# Reshaping a nanobody against a grass leucine-rich repeat protein

Target sequence: MVSLHFLHLSHNMFYGHIPIKITNLKNLHYFSLAANNISGAIPRSLSNLKMMIAKHPTTLEIDWFQAYTDVVDGSLGAIFSVVMKHQEHQYGDSILDVVGIDLSLNSLTGGIPDEITSLKRLLSLNLSWNQLSGEIVEKIGAMNSLESLDLSQNKFSGEIPPSLADLTYLSYLDLSYNNLTGRIPQGSQLDTLYAENPHIYDGNNGLYGPPLQRNCFG

Starting nanobody: EVQLVESGGGLVQPGGSLRLSCTTSTSISDIEVMGWYRQAPGKQRELVASILITGRLMYADSMKGRFTISRDNARNTVFLEMNNLTTEDTAVYYCNAQWFKPFFRSPRYWGQGTQVTVSS

A model of the two together, with the target as the first chain:
């Protein structure tokens, strides 16, 4: 039985693909694989992380695992075998409220699985600095707990979904340096985010309309 | 809180070379992404090159082969070597640092910029 709530493997030399077996971590509500050499696609099985879909009756114990380059070097599959055997616990009040996925600073490719929208409790999603492509999930607005969304520095294409304006708790957004096109959706939430960070749409030559001063395309 | 100071810009003839430097107020070994961007008059700011904490180098397609990014962790300095310059390379060049804070935010810090002018 794996009771791990937090998995922090960032800033290491891990390589390979994200294992489908990550859903065997049934209590997982936060993990970071940021700043590694991870490749391949984001597995659709991430949508099955039950603690990111709905809140379960709370236990007061939290198990977590953290590794750094100085300690572990190797394939991500091998370290997951170590994580699956891990049995450790530690208390922390702020940790109990965090629901997030950080896959930034890797070599991930392919698109965001549409199934990611099932993660209704997700507060933070960082996919920046990868080679992800395809369109932003049309129903992104269904992830109505999101507070932070960073999709910057990828190859995302197509239009920004109008449902993005439905993310009323969103306090951080970065869509910069992609291949996005079309008119920026209207909405008071998006206007507030732009006022706080006027760079969120930078580096997308095909975007136009308010708040940008571009109103035509070739 | 992070201060970035660019230097090495100036006037150069077509075909010439320049080396830009960016010195940080904190250790660059802890910064997730260091990079160079540029903005020509009337154009959007664009990525030129980045060096990730993993050691991976990234270049905009148009700069590949002519520009080289590197770093000296001991001197907290990131360099951009620009070769075979053309008038299209005339722009203000900005150093950027991105530090991933836990959980929710990925702040970006910008320098003041250094002017590069390529003209005969």
């Amino acid at each position: 039985m794996v009771s791990l709530h937090f998995l922090h493997l960032s800033h290491n030399m891990f390589y390979g693909h994200i294992p489908i077996k990550i859903t065997n971590l049934k209590n997982l509500h936060y993990f970071s694989l940021a700043a590694n050499n991870i490749s391949g696609a984001i597995p659709r099985s991430l949508s099955n992380l039950k603690m990111m879909i709905a809140k379960h009756p709370t236990t007061l114990e939290i198990d977590w695992f953290q590794a750094y380059t100085d300690v572990v070097d190797g394939s991500l599959g091998a370290i997951f075998s170590v994580v699956m055997k891990h049995q450790e616990h530690q208390y922390g009040d702020s940790i109990l409220d965090v629901v997030g996925i950080d896959l930034s600073l890797n070599s991930l490719t392919g698109g965001i699985p549409d199934e990611i929208t099932s993660l209704k409790r997700l507060l933070s999603l960082n996919l920046s600095w990868n080679q992800l492509s395809g369109e932003i999930v049309e129903k992104i607005g269904a992830m109505n707990s999101l507070e932070s969304l960073d999709l910057s520095q990828n190859k995302f294409s197509g239009e920004i979904p109008p449902s993005l304006a439905d993310l009323t708790y969103l306090s951080y957004l970065d869509l910069s340096y992609n291949n996005l096109t079309g008119r920026i959706p209207q909405g008071s939430q998006l206007d507030t985010l732009y006022a706080e960070n006027p760079h969120i749409y930078d580096g997308n030559n095909g975007l136009y309309g308010p708040p940008l001063q571009r109103n035509c395309f070739g | 809180e992070v201060q970035l100071v660019e230097s090495g810009g100036g006037l150069v003839q077509p075909g010439g070379s320049l080396r830009l430097s960016c010195t940080t107020s904190t250790s660059i070994s802890d910064i997730e992404v260091m990079g160079w961007y540029r903005q020509a008059p009337g154009k959007q700011r664009e990525l030129v090159a980045s060096i990730l904490i993993t050691g991976r180098l990234m270049y905009a397609d148009s700069m590949k082969g002519r520009f080289t990014i590197s770093r000296d962790n001991a001197r907290n300095t990131v360099f951009l070597e620009m070769n075979n310059l053309t008038t299209e390379d005339t722009a203000v060049y900005y150093c950027n640092a991105q530090w991933f804070k836990p959980f929710f935010r990925s702040p970006r810090y910008w320098g003041q910029g250094t002017q590069v002018t390529v003209s005969s």

The target was a plant-type leucine-rich repeat protein from the grass family. The site spanned its strands and adjoining loops, with CDR1 and CDR2 gathered around the target's His11, Leu105 and Trp129, and CDR3 reaching across to its Tyr172 and Asp174. Both chains are numbered sequentially, with no antibody scheme.

The structures and binding effects described here, however reasonable they look, were computed and never measured. Each step altered the nanobody template, the best design up to that point.

## 1. F100D and R105L

In CDR3, Phe100 lay against the target's Ser104 and Leu105, while Arg105 hydrogen-bonded to the backbone of target Ser171 and leaned on Tyr172. The variant scored below the template, with no reliable placement. Putting a charge against leucine could have hurt, as could losing arginine's hydrogen bond.

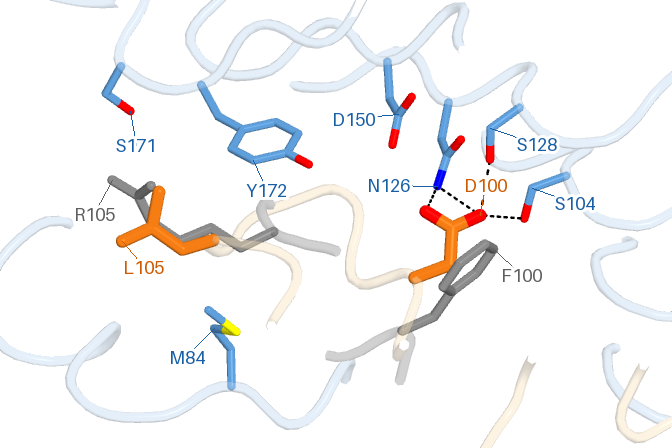
F100D and R105L near target Ser104, Ser171 and Tyr172, with old side chains gray, new ones orange and target residues blue. Dashes in these pictures mark polar contacts in a single prediction; a bond that most other predictions lack is treated as absent in the text.

## 2. S106A and R108H

Ser106 in CDR3 hydrogen-bonded to the target's Asn126 and Asp150 and, through its backbone, Tyr172. Arg108 bonded to target Ser152 and formed a salt bridge with Asp174. This pair scored level with the template, which stayed in place. Alanine kept only the backbone bond and histidine just grazed Asp174, suggesting that the lost polar contacts were worth little overall.

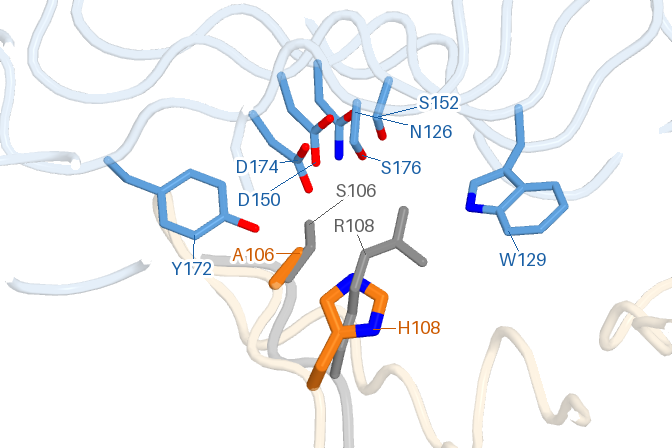
S106A and R108H beside target Asn126, Asp150, Tyr172 and Asp174.

## 3. E32T, V33M and M58K

Glu32 in CDR1 hydrogen-bonded to target His11 and touched Leu105, while Val33 and CDR2's Met58 rested on target Trp129. The result scored far below the template and could not be placed with confidence. Extra bulk and charge around the tryptophan may have been responsible, or the loss of the acid facing His11.

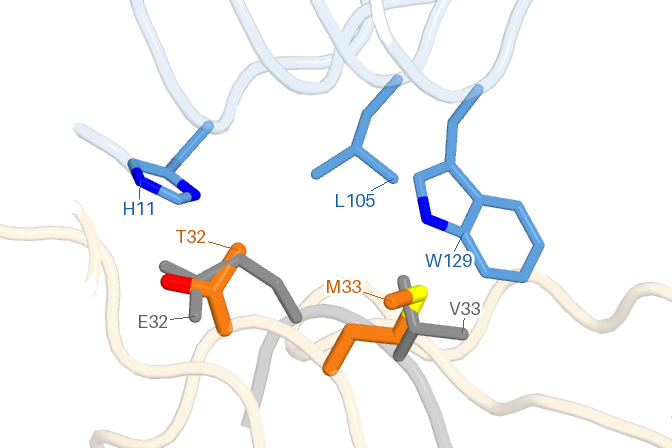
V33M and E32T with target His11, Leu105 and Trp129.

## 4. S50L, M58V and F100W

Ser50 and Met58 in CDR2 both contacted target Trp129, and Phe100 covered target Ser104 and Leu105. Changing all three gave a design that scored far below the template. No dependable pose emerged, perhaps because leucine or tryptophan needed more room than was available.

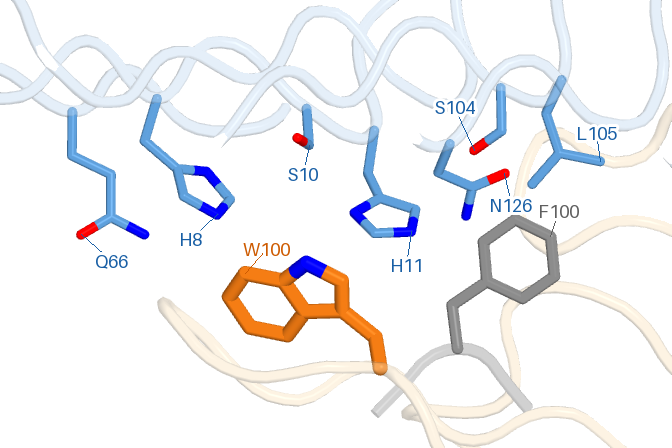
F100W among target His11, Ser104, Leu105 and Asn126.

## 5. S29F and R108H

Ser29 in CDR1 had no lasting contact with the target, whereas Arg108 held target Ser152 and Asp174. This variant scored above the template and replaced it, carrying both changes forward.

Phe29 also made no lasting contact, and His108 only brushed Asp174. However, the nanobody's framework gained a backbone hydrogen bond from Arg45 and packing from Leu47, both to target Tyr177. A subtle reseating may explain the gain, though neither change was tested alone.

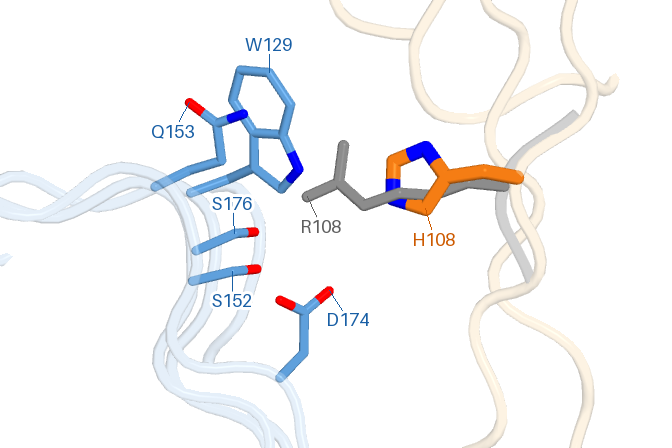
R108H near target Ser152, Gln153 and Asp174.

## 6. F104I and H108K

Phe104 in CDR3 sat on target Ser124, its backbone bonded to Ser148, while His108 skimmed target Asp174. The pair scored far below the template. Lys108 restored the salt bridge, but Ile104 hardly reached Ser148, and the nanobody's Ser106 lost its bond to target Asp150. A branched side chain may have been a poor substitute for a flat ring against the strands.

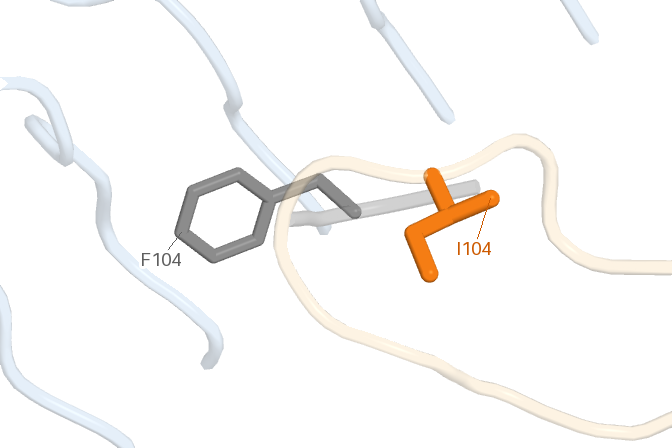
F104I, with the old binder laid onto the new pose and no target residue close enough to draw.

## 7. T54V, F104Y and S106K

Thr54 in CDR2 touched target Ala35, Phe104 met target Ser124 and Ser148, and Ser106 bonded to target Asp150 and Tyr172. Scoring far below the template, this combination had no convincing pose. A long lysine or tyrosine's added hydroxyl might have crowded CDR3, though the loss of threonine's hydroxyl could also have mattered.

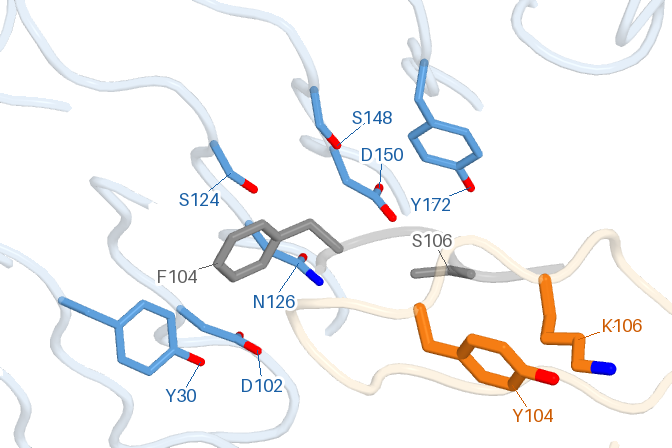
F104Y and S106K laid onto the earlier pose, near target Ser124, Asp150 and Tyr172.

## 8. Q98L and S106G

Gln98 in CDR3 hydrogen-bonded to target Trp129, and Ser106 to target Asp150 and Tyr172. The variant scored below the template. Its pose shifted: Leu98 scarcely met Trp129, Gly106 had no persistent partner, and the nanobody's Phe100 left target Ser104 and Leu105 for His11. Leucine's side chain cannot hydrogen-bond, so the loop may have lost an anchor.

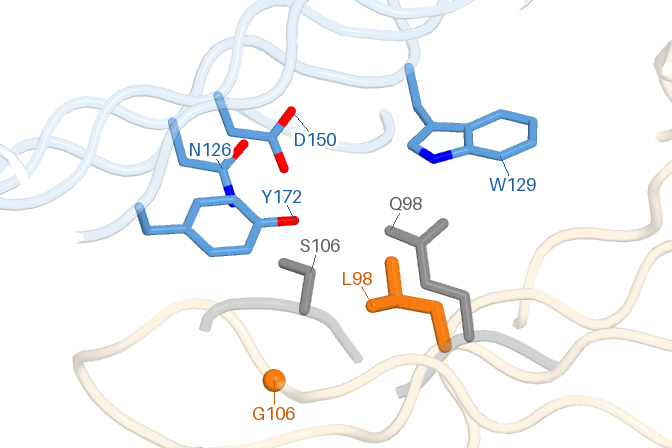
Q98L and S106G with target Trp129, Asp150 and Tyr172.

## 9. I28L, E32D and M58V

Ile28 in CDR1 made no regular target contact, Glu32 engaged target His11 and Leu105, and Met58 lay on target Trp129. Together these changes scored above the template, and all three were kept.

Leu28 still had no regular partner, Asp32 preserved the His11 bond and Leu105 contact, and Val58 stayed on Trp129. The nanobody's Arg56 gained a bond to that tryptophan's backbone, and its Phe103 picked up target Phe6. Shorter side chains may have allowed a closer fit. Evidently Val58 was tolerable in this setting, pointing suspicion in step 4 toward the other changes.

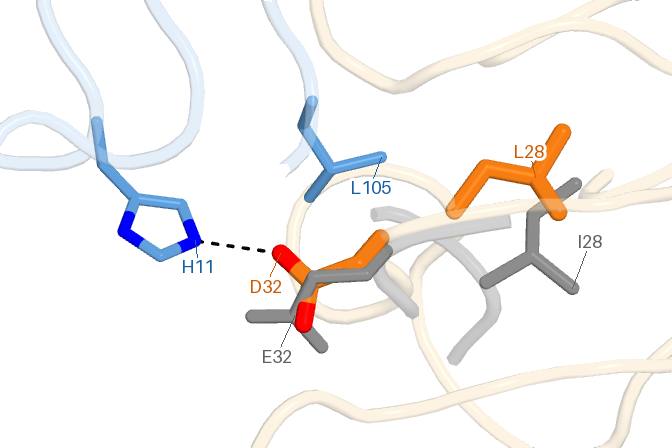
E32D and I28L, shown with target His11 and Leu105.

## 10. I53L, T54L and F100L

In CDR2, Ile53 touched target His11, and Thr54 target Ala35 and Asn36. Phe100 by now spanned the target's Ser104, Leu105, Ser128 and Trp129. The triple change scored far below the template. Leu53 kept His11, but Leu54 contacted target Met13 instead, and Leu100 retained only Leu105 and Trp129. Hydrophobicity alone apparently could not replace the original shapes.

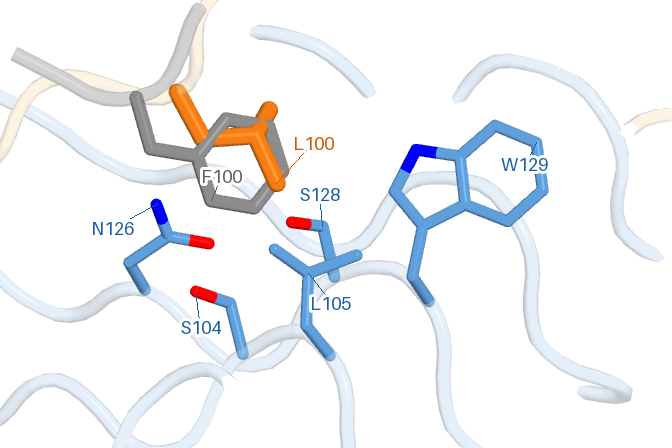
F100L against target Ser104, Leu105, Ser128 and Trp129.

## 11. S50I and T54S

Ser50 adjoined target Trp129, and Thr54 rested on target Ala35 and Asn36. The design scored far below the template, its placement uncertain. As in step 4, a larger residue at position 50 may have crowded the tryptophan, although threonine's lost methyl could have contributed.

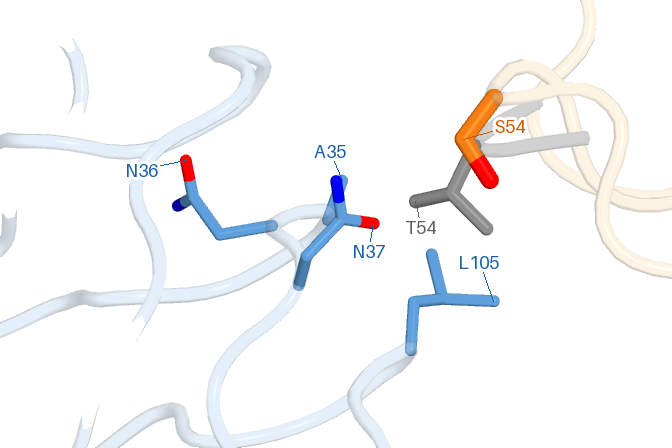
T54S laid onto the earlier pose, beside target Ala35, Asn36 and Asn37.

## 12. D32N and F100Y

Asp32 bonded to target His11 and touched Leu105, while Phe100 filled the target patch between Ser104 and Trp129. These conservative changes scored below the template. Asn32 kept both contacts, but Tyr100 gave up the patch for His11. The added hydroxyl probably fitted poorly there, though removing the acid's charge may also have counted.

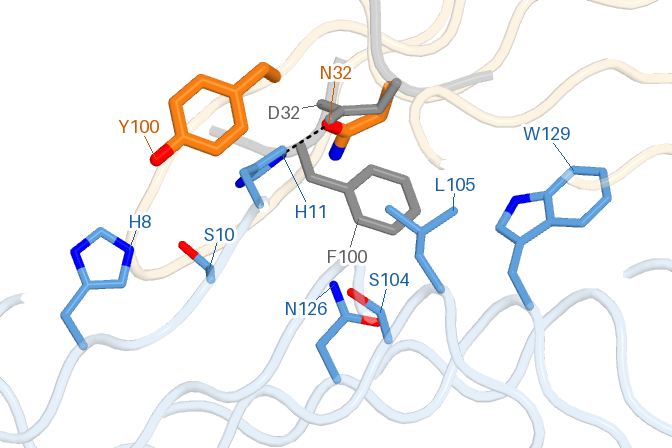
F100Y and D32N around target His11, Leu105 and Trp129.

## 13. L52P and H108M

Leu52 in CDR2 bridged target Leu105 and Trp129, whereas His108 had only a glancing contact with target Asp174. The variant scored far below the template, and no trustworthy pose was found. Proline seemed the likelier cause, since it both removes leucine's reach and constrains the backbone.

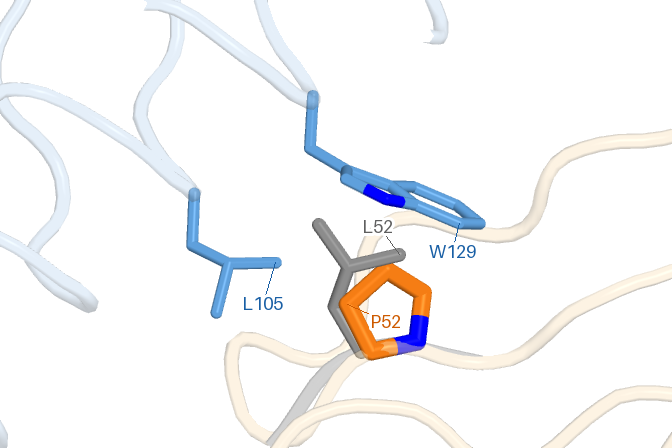
L52P facing target Leu105 and Trp129.

## 14. K101D and S106G

Lys101 in CDR3 had no stable target partner, and Ser106 by now kept only its backbone bond to target Tyr172. This design scored above the template and took its place with both changes.

Asp101 likewise lacked a partner, and Gly106 preserved the backbone bond. The nanobody's Phe104 gained the target's Tyr30, Gly100 and Ile101, while its Phe103 lost target Phe6 and Tyr30 and its Phe100 lost target Ser104. Altered charge or flexibility may have let the loop resettle. Glycine had also appeared in step 8, so any benefit presumably depended on its surroundings.

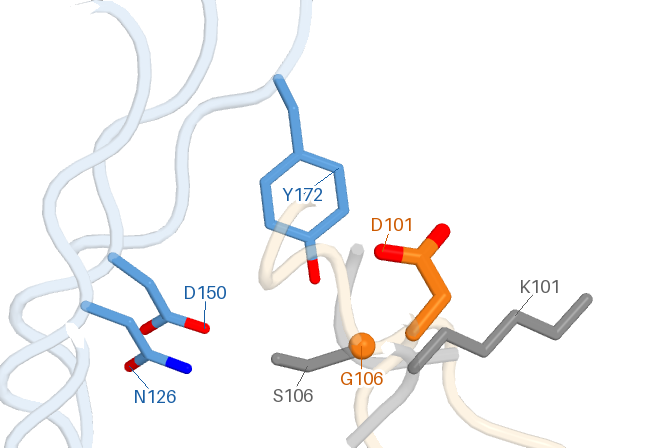
S106G and K101D, shown with target Asn126, Asp150 and Tyr172.

## 15. S50L and R56W

Ser50 bordered target Trp129, and Arg56 in CDR2 hydrogen-bonded to the backbones of target Asn106 and Trp129. The pair scored far below the template and yielded no credible pose. Leucine may have crowded the site, and tryptophan was unlikely to reproduce arginine's bonds.

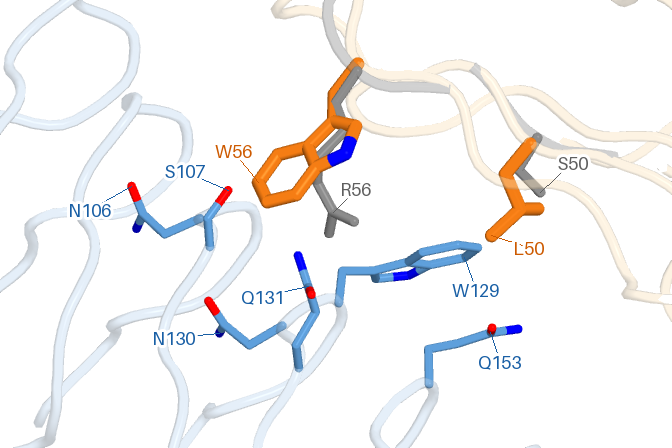
R56W and S50L laid onto the earlier pose, near target Asn106 and Trp129.

## The resulting design

The best design came from step 14 and carried I28L, S29F, E32D, M58V, K101D, S106G and R108H. It scored far above the starting nanobody, with a confidently predicted interface.

Final nanobody: EVQLVESGGGLVQPGGSLRLSCTTSTSLFDIDVMGWYRQAPGKQRELVASILITGRLVYADSMKGRFTISRDNARNTVFLEMNNLTTEDTAVYYCNAQWFDPFFRGPHYWGQGTQVTVSS

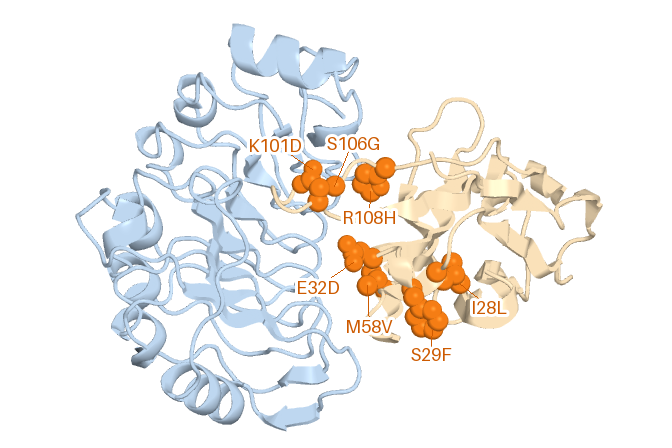
The final complex, with the target pale blue, the binder pale orange and side chains that differ from the start as orange spheres.

## What this target wants

The predictions favor a close fit around the target's Leu105 and Trp129, supplied by the binder's Val33, small Ser50, Leu52, Val58 and Phe100, with hydrogen bonds from Gln98 and Arg56. They also favor a short acid at binder position 32 and Ile53 facing target His11, and Thr54 against target Ala35 and Asn36.

In CDR3, the preferred arrangement has Phe104 spread across the target's strands, with Arg105 and the backbone of a small residue at 106 meeting target Tyr172. Framework Tyr37, Arg45 and Leu47 hold target Tyr177. A salt bridge to target Asp174 appears unnecessary.

The predictions argue against bulk at binder position 50, proline at 52, and replacing Thr54, Phe100 or Phe104. Since changes always came in groups, each of these preferences remains an inference.